# Swapping antibody residues against a DUF6894 domain-containing protein

The target, a DUF6894 domain-containing protein from Salinarimonas soli: MCAYRFHCTNGTDLVVDETGHMIELESDLSDRAADVALEVLLRFPITDLSAWLVTVQDGDGRQVDVIGFDELLDLACRKPRVLATFGHGQQEAHAPGA

The starting antibody Fv, numbered sequentially along each chain: VH: QVQLVQSGAEVKKPGSSVKVSCKASGYTGKYDFIHWVRQAPGQGLEWIGYILRGYGNKEYNQNFKDKATITADESTNTAYMELSSLRSEDTAFYFCARWAFPKDYWGQGTTVTVSS VL: DIQLTQSPSSLSASVGDRVTMSCKSSQSLLNKYSPIYSLAWYQQKPGKAPKLLIYWADKLESGVPSRFSGSGSGTDFTLTISSLQPEDIATYYCHQLKSGRTFGGGTKLEIK

Folding the sequences together gives this model.
Amino acid sequence: MCAYRFHCTNGTDLVVDETGHMIELESDLSDRAADVALEVLLRFPITDLSAWLVTVQDGDGRQVDVIGFDELLDLACRKPRVLATFGHGQQEAHAPGA
Amino acid sequence: QVQLVQSGAEVKKPGSSVKVSCKASGYTGKYDFIHWVRQAPGQGLEWIGYILRGYGNKEYNQNFKDKATITADESTNTAYMELSSLRSEDTAFYFCARWAFPKDYWGQGTTVTVSS
Amino acid sequence: DIQLTQSPSSLSASVGDRVTMSCKSSQSLLNKYSPIYSLAWYQQKPGKAPKLLIYWADKLESGVPSRFSGSGSGTDFTLTISSLQPEDIATYYCHQLKSGRTFGGGTKLEIK
Repeated sequence: MCAYRFHCTNGTDLVVDETGHMIELESDLSDRAADVALEVLLRFPITDLSAWLVTVQDGDGRQVDVIGFDELLDLACRKPRVLATFGHGQQEAHAPGA
Repeated sequence: QVQLVQSGAEVKKPGSSVKVSCKASGYTGKYDFIHWVRQAPGQGLEWIGYILRGYGNKEYNQNFKDKATITADESTNTAYMELSSLRSEDTAFYFCARWAFPKDYWGQGTTVTVSS
Repeated sequence: DIQLTQSPSSLSASVGDRVTMSCKSSQSLLNKYSPIYSLAWYQQKPGKAPKLLIYWADKLESGVPSRFSGSGSGTDFTLTISSLQPEDIATYYCHQLKSGRTFGGGTKLEIK
């Protein structure tokens, strides 16, 4: 289990992950990044998602991944928490509006 | 582990153009900010502009809007900067830099020499 | 447009000295969404690319010797070298990334 930081930026504006996140498996990084992107969108009036990224840094401050908000929100829409009583396969992923 | 490797030195005549490349290696992500910075001999650093690879967004320093064109090739992870209508005052070191927020990674620099 | 003014423009010191240099911004560099300052310090040796030393005003980049430190807030920032070493001969630039990207004019550091 390692500490990671999930900072968000559009190249000019910055949302700093002040506390960090303890992550057990590297395969969980994209799920946590999606949660962080959603939290940022709930906190701030961001309308152009195409410019926003989550940067993932390890405990030494090394960047280990960079993921677009639009990709993360697409991933978040596919998770079971957005599914409701579908009996056959998944609905198509929805591209969220701003 | 991220490396930016720039194309080699160029010697050009006034009025010509030059295209400098900046290839990112050790980075497999789809998105990053690639900036270009100029340094004339004995002078400070001057920001030229950037491209956001993956989305294609660009911004230029006003002083370079008519001089520089920044592009990228997504299939090769390579950014390009083309300088047009070269003059002797365009003789400089040209660096690319990857903004990996909060940190930057820099290429080794490319010397462009403009002489008649 | 945010202007950065560095002082002094050049500085001469002896090995072992404590060295400080200043960067002043025309506007606050406090970030819009987070309590950090969008200011970095770079070291550049002749013929080489700039090397990041300090980000967010006071965070030391990985692999940078602990004798380097950054401080300051708002519009006034300082780079400090606690005990100058011969390999610290370089020009030092501050750099803001709050609005566009602007470099200070640099402080050239020489060893006596």

Every structure and binding outcome here comes from computation, with nothing measured in the lab.

## Trial 1: L:I36F

L:I36F, in CDR-L1, underperforms the starting design in silico by a wide margin. The isoleucine rests against target L14 and V16 (H: and L: mark the antibody's heavy and light chains, and target residues have no prefix). With phenylalanine there is no reliable pose, so its contacts are unknown. A rigid ring may be too bulky for this hydrophobic spot, but that is a guess. The starting design remains the parent, the best so far and the base for the next swap.

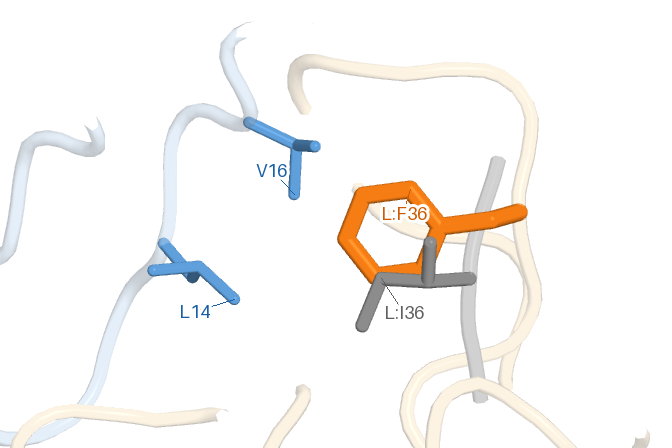
L:I36F beside target L14 and V16, with the old side chain in gray, the new one in orange and target residues in blue. Only one of the repeated predictions is pictured each time, with dashes for its possible hydrogen bonds; some don't hold up in repeat predictions, and the text doesn't count them.

## Trial 2: H:Y55K

H:Y55K, in CDR-H2, is predicted to strengthen binding. The tyrosine lies against target S50 and hydrogen-bonds to its backbone, whereas lysine forms a salt bridge with D70. Nearby, H:K30 pairs with E71, H:Y31 hydrogen-bonds to E71, and H:Y27 hydrogen-bonds to Q63. Some packing on G11, Q57 and G68 is lost.

D70 and E71 make an acidic patch on a target helix, and a long, positively charged side chain plausibly suits it better than a neutral ring. This design becomes the parent.

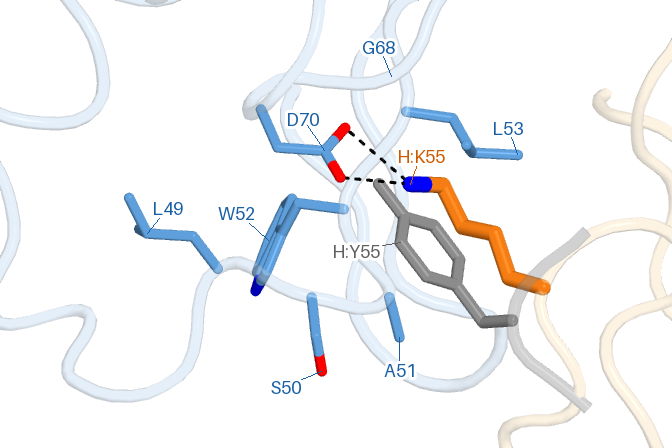
H:Y55K with target S50, L53, D70 and their neighbors.

## Trial 3: H:F101Q

H:F101Q leaves predicted binding about where it was. In the parent, this CDR-H3 phenylalanine touches target H7 and L14, and its backbone hydrogen-bonds to Q57. Glutamine keeps the L14 contact and the backbone bond but lets go of H7. Elsewhere, H:Y50 loses a bond to the N10 backbone and L:Y33 leaves I46. The ring seems dispensable, perhaps because a backbone bond needs no particular side chain. The parent stays.

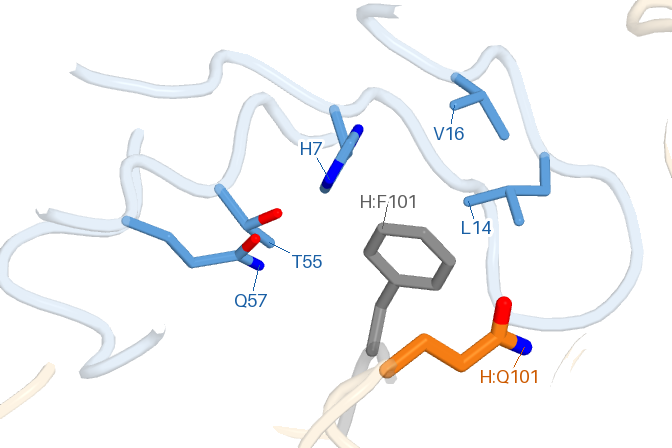
H:F101Q near target H7, L14 and Q57.

## Trial 4: H:F101Y

With H:F101Y, the design again performs on par with the parent in silico. Tyrosine preserves the backbone bond to target Q57 but no longer packs against H7 or L14, which suggests that this packing contributes little. The swap is not kept.

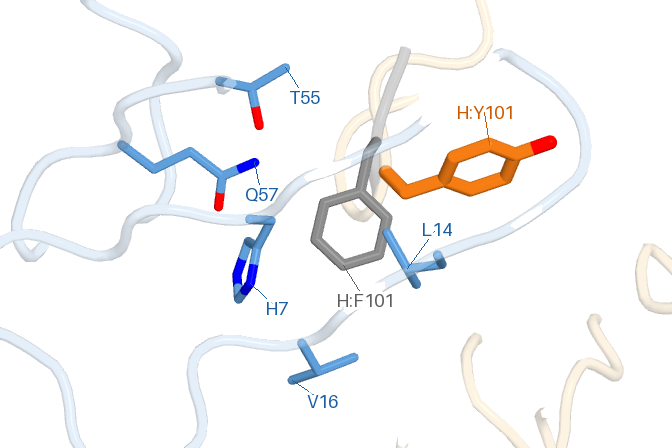
H:F101Y alongside target H7, L14 and Q57.

## Trial 5: H:F101W/L:Y33W

The pair H:F101W/L:Y33W makes no clear difference to predicted binding. H:W101 holds on to target L14 and the Q57 backbone bond, without H7. In CDR-L1, L:Y33 lies across D13, V15, F44, I46 and W52, a largely hydrophobic patch. Tryptophan gives up W52, reaches L14 and P45, and adds a hydrogen bond to D13.

The patch appears to have room for a larger ring, though the two swaps could be offsetting each other. Neither is carried forward.

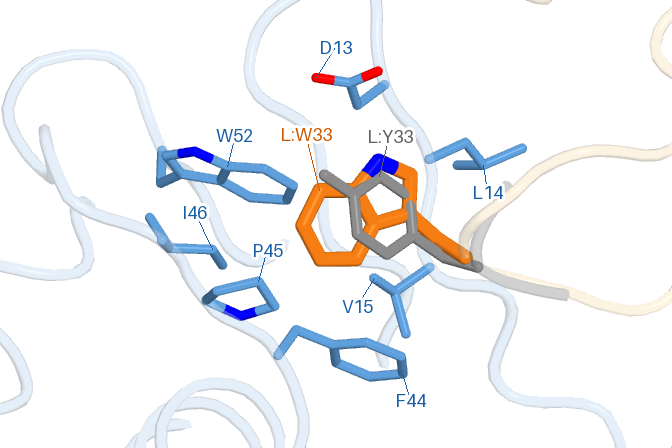
L:Y33W among target D13, V15, F44, P45, I46 and W52, with the old binder overlaid on the new pose.

## Trial 6: H:Y27R

H:Y27R, in CDR-H1, roughly matches the parent in silico. The tyrosine's hydrogen bond to target Q63 disappears, arginine finds no lasting partner, and L:Y33 slips off I46. The Q63 bond therefore looks optional, and positive charge seems to add nothing without an acid to pair with. The parent is unchanged.

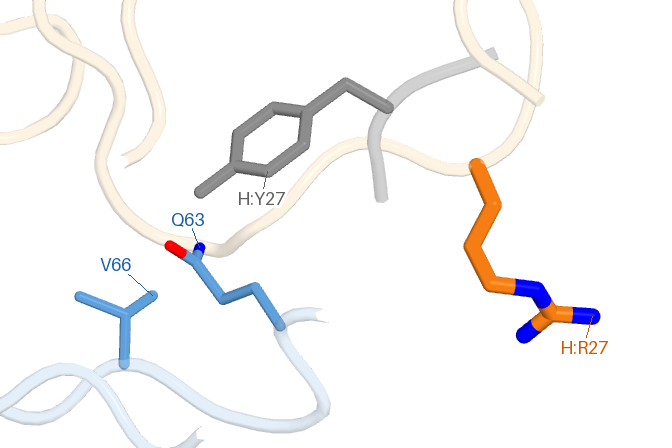
H:Y27R near target Q63 and V66.

## Trial 7: H:F33Q/L:Y33F

Together, H:F33Q/L:Y33F are predicted to weaken binding sharply. H:F33, in CDR-H1, covers target N10, G11 and L53, while glutamine reaches only L53. L:F33 retains the tyrosine's contacts except for I46, and the bond from H:Y27 to Q63 goes.

Since the I46 contact and the Q63 bond both vanish harmlessly in trial 6, the heavy-chain swap is the likelier cause, though it is not isolated. Glycine has no side chain, so G11 offers exposed backbone that a flat ring can cover well. Both swaps are dropped.

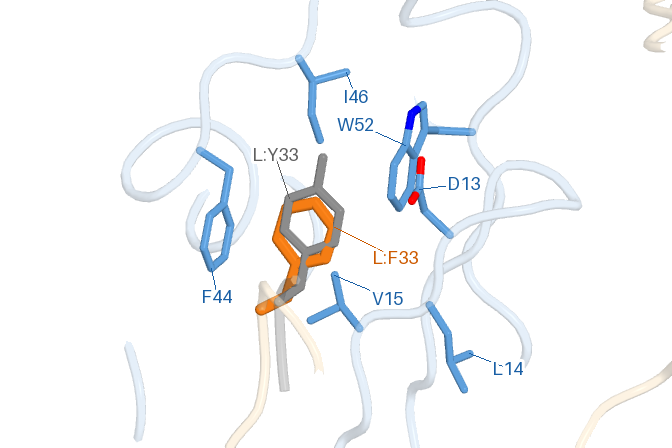
L:Y33F against target D13, V15, F44, I46 and W52.

## Trial 8: H:K55H/H:F101N

H:K55H/H:F101N underperforms the parent in silico. Histidine, shorter than lysine and mostly neutral, loses the salt bridge to target D70 and settles on S50 much as the original tyrosine does. H:N101 keeps L14 and the Q57 backbone bond but not H7. Hydrogen bonds from H:Y27 to Q63, H:Y31 to E71 and H:N57 to S50 also disappear, while H:W99 regains G11.

Asparagine makes the same contacts as the tolerated glutamine of trial 3, so suspicion falls mainly on the lost lysine. The parent stands.

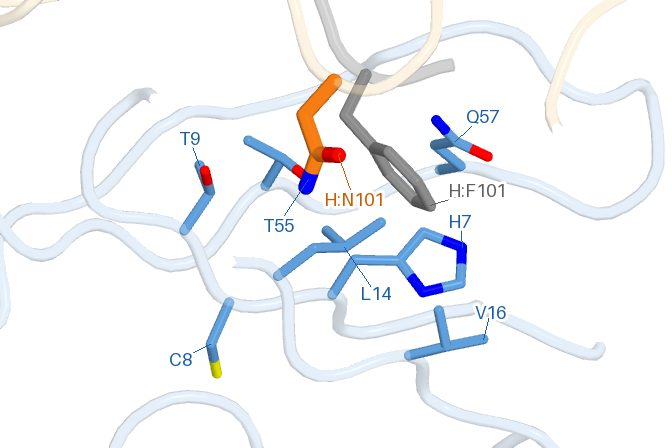
H:F101N with target H7, L14, Q57 and surrounding residues.

## Trial 9: H:Y31W/L:Y33N

Predicted binding weakens with H:Y31W/L:Y33N. In CDR-H1, tryptophan keeps the tyrosine's packing on target L53 and E71 and extends to I67 and G68, but lacks its hydrogen bond to E71. L:N33 stays on V15 and bonds to R43, abandoning D13, F44, I46 and W52. L:W56 also trades L14 for H7, and H:Y50 picks up G11.

A small polar residue is probably a poor cover for that hydrophobic patch, although the missing E71 bond could matter too. Neither swap is kept.

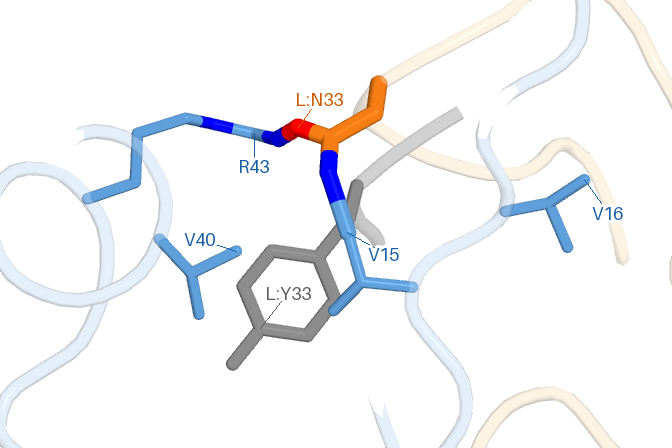
L:Y33N near target V15 and R43, with the old binder superimposed on the new pose.

## Trial 10: H:N57F/H:R98Y

The double swap H:N57F/H:R98Y is predicted to weaken binding. In CDR-H2, asparagine hydrogen-bonds to target S50 and touches A51; phenylalanine packs on both but cannot make the bond. In CDR-H3, an arginine that only grazes Q63 becomes a tyrosine that hydrogen-bonds to it. H:Y50 loses its N10 backbone bond and H:F101 leaves H7.

Serine may prefer a small polar partner, but removing the arginine could equally be the cost. The parent is retained.

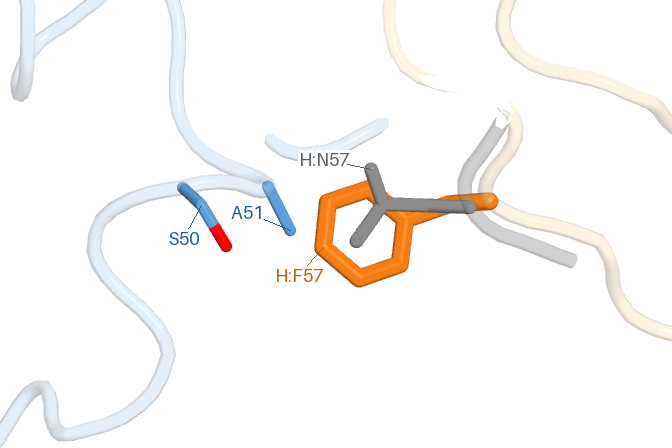
H:N57F beside target S50 and A51.

## Trial 11: H:G29F/L:R101Y

H:G29F/L:R101Y outperforms the parent in silico. The CDR-H1 glycine hardly reaches target V66, whereas phenylalanine lies along Q63, V64, D65 and V66, mostly a stretch of strand. In CDR-L3, tyrosine preserves the arginine's hydrogen bond to the G11 backbone. Bonds from H:Y27 to Q63 and H:Y50 to N10 are lost, as is the contact between H:N57 and A51.

Burying a previously unused surface under a ring is the most visible explanation, though the light-chain swap may share the credit. Both enter the new parent.

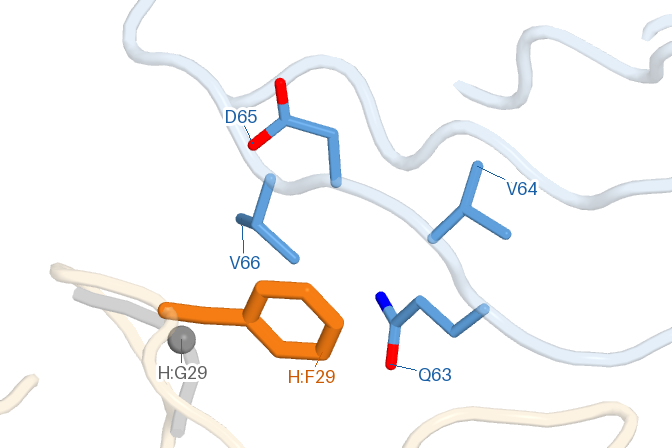
H:G29F along target Q63, V64, D65 and V66.

## Trial 12: H:Y31H/L:N31Y

H:Y31H/L:N31Y is predicted to strengthen binding. The smaller H:H31 releases target V66 but keeps L53 and the hydrogen bond to E71. In CDR-L1, asparagine touches L14 and bonds to its backbone; tyrosine exchanges that bond for packing along T12, D13 and L14. L:Y33 gains P45 and L:W56 gains H7, while H:K30 loses its salt bridge to E71.

Broader coverage of this target loop may outweigh the lost polar contacts, but the swaps are not tested separately. The pair is carried forward into the parent.

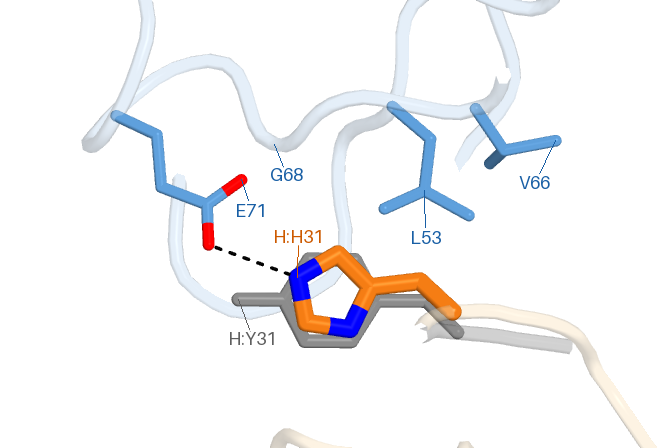
H:Y31H with target L53, V66, G68 and E71.

## Trial 13: H:N57E

On its own, H:N57E underperforms in silico. Glutamate still hydrogen-bonds to target S50, and H:F101 gains a contact with T9, so the contacts do not explain the drop. One possibility is that negative charge is unwelcome against a target rich in acids. Asparagine stays.

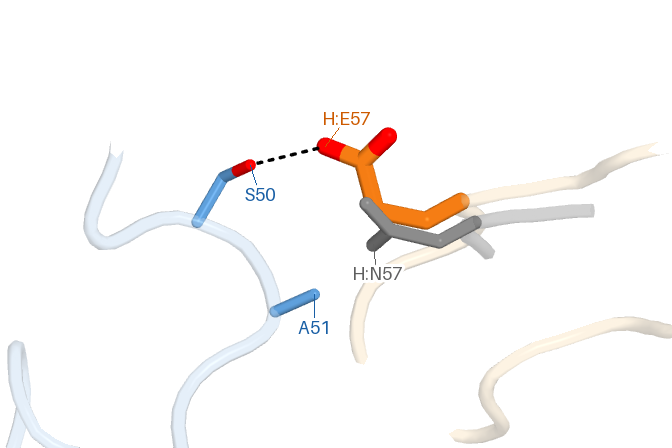
H:N57E next to target S50 and A51.

## Trial 14: H:F101I/L:Y31L

The combination H:F101I/L:Y31L is predicted to weaken binding. H:F101 by now only brushes target Q57, and isoleucine packs on L14 instead. L:L31 keeps L14 but loses the tyrosine's reach to T12 and D13, and L:Y33 comes off P45.

Given the earlier tolerance at H:101, reduced coverage of the loop is the more probable cause, although isoleucine is never tried alone. The parent holds.

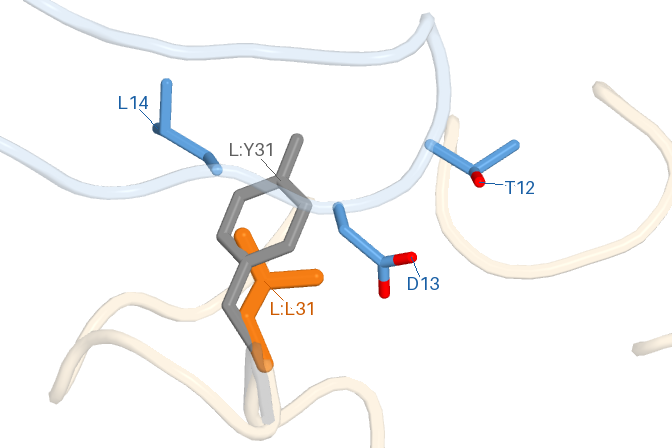
L:Y31L against target T12, D13 and L14.

## Trial 15: H:F33V/H:L52V

H:F33V/H:L52V underperforms the parent heavily in silico. H:V33 loses target N10 and G11 and scarcely reaches L53. In CDR-H2, H:V52 makes no stable contact where leucine touches A51. H:N57 loses its bond to S50, while H:K55 gains one to that residue's backbone.

Both replacements are shorter, so they probably leave gaps in the interface; their separate costs are unknown. Both are discarded.

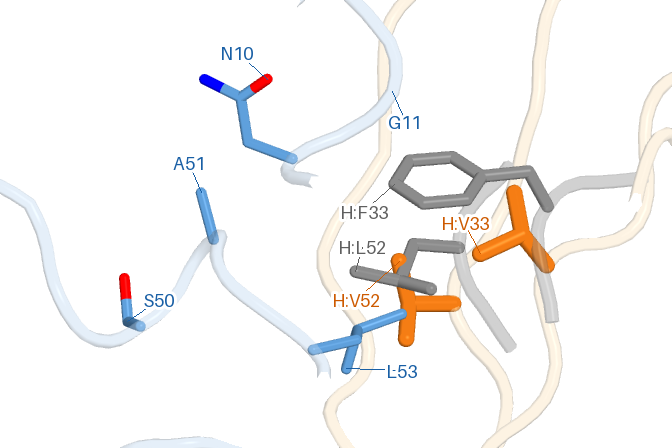
H:F33V/H:L52V with target N10, G11, S50, A51 and L53.

## Trial 16: H:F33M/L:Y31L

A large predicted weakening of binding follows H:F33M/L:Y31L. Methionine retains target G11 but not N10 or L53, and L:L31 again covers only L14. H:K55 also leaves L53, while H:H31 gains I67.

L:Y31L appears in trial 14 with a milder loss, which points toward H:F33M for the extra damage. A flexible hydrophobic chain seems a poor substitute for the ring. The parent is kept.

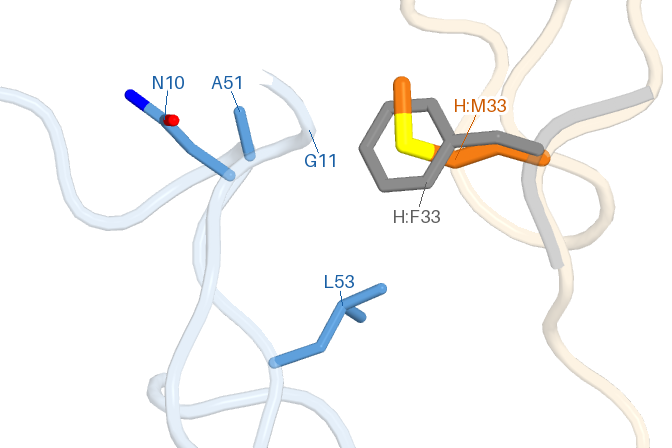
H:F33M near target N10, G11, A51 and L53.

## What this target wants from a binder

The best design is the one from trial 12, carrying H:G29F/H:Y31H/H:Y55K/L:N31Y/L:R101Y. It far outperforms the start in silico, and its interface is predicted with confidence.

The final sequence: VH: QVQLVQSGAEVKKPGSSVKVSCKASGYTFKHDFIHWVRQAPGQGLEWIGYILRGKGNKEYNQNFKDKATITADESTNTAYMELSSLRSEDTAFYFCARWAFPKDYWGQGTTVTVSS VL: DIQLTQSPSSLSASVGDRVTMSCKSSQSLLYKYSPIYSLAWYQQKPGKAPKLLIYWADKLESGVPSRFSGSGSGTDFTLTISSLQPEDIATYYCHQLKSGYTFGGGTKLEIK

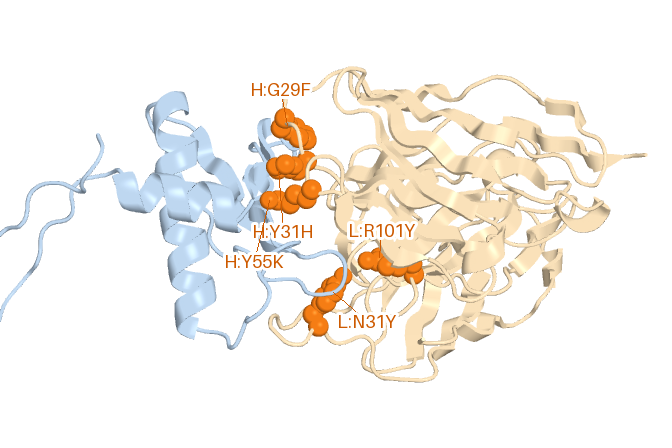
The final complex, with the target in pale blue, the binder in pale orange and the changed side chains as orange spheres.

The predictions favor aromatic rings spread over the target's loops and strands. H:F33 covers N10, G11 and L53, and every design that replaces it fares much worse, though always with a second swap present. H:F29 lies along Q63 to V66, L:Y31 along T12 to L14, and L:Y101 on G11 and T12. L:Y33 covers the hydrophobic patch around V15, F44 and W52, where tryptophan also appears acceptable. L:W56, never varied, rests on H7, L14 and V16.

They also favor polar residues with specific partners: lysine at H:55 for D70, a hydrogen-bond donor such as histidine or tyrosine at H:31 for E71, and neutral asparagine at H:57 for S50. H:27 accepts arginine, and H:101 accepts glutamine or tyrosine, without predicted gain.

The modelled results argue against phenylalanine at L:36, where isoleucine fits against V16, and against glutamate at H:57. With less certainty, since the evidence comes from paired swaps, they discourage giving up the rings at H:33, L:31 and L:33 or the positive charge at H:55.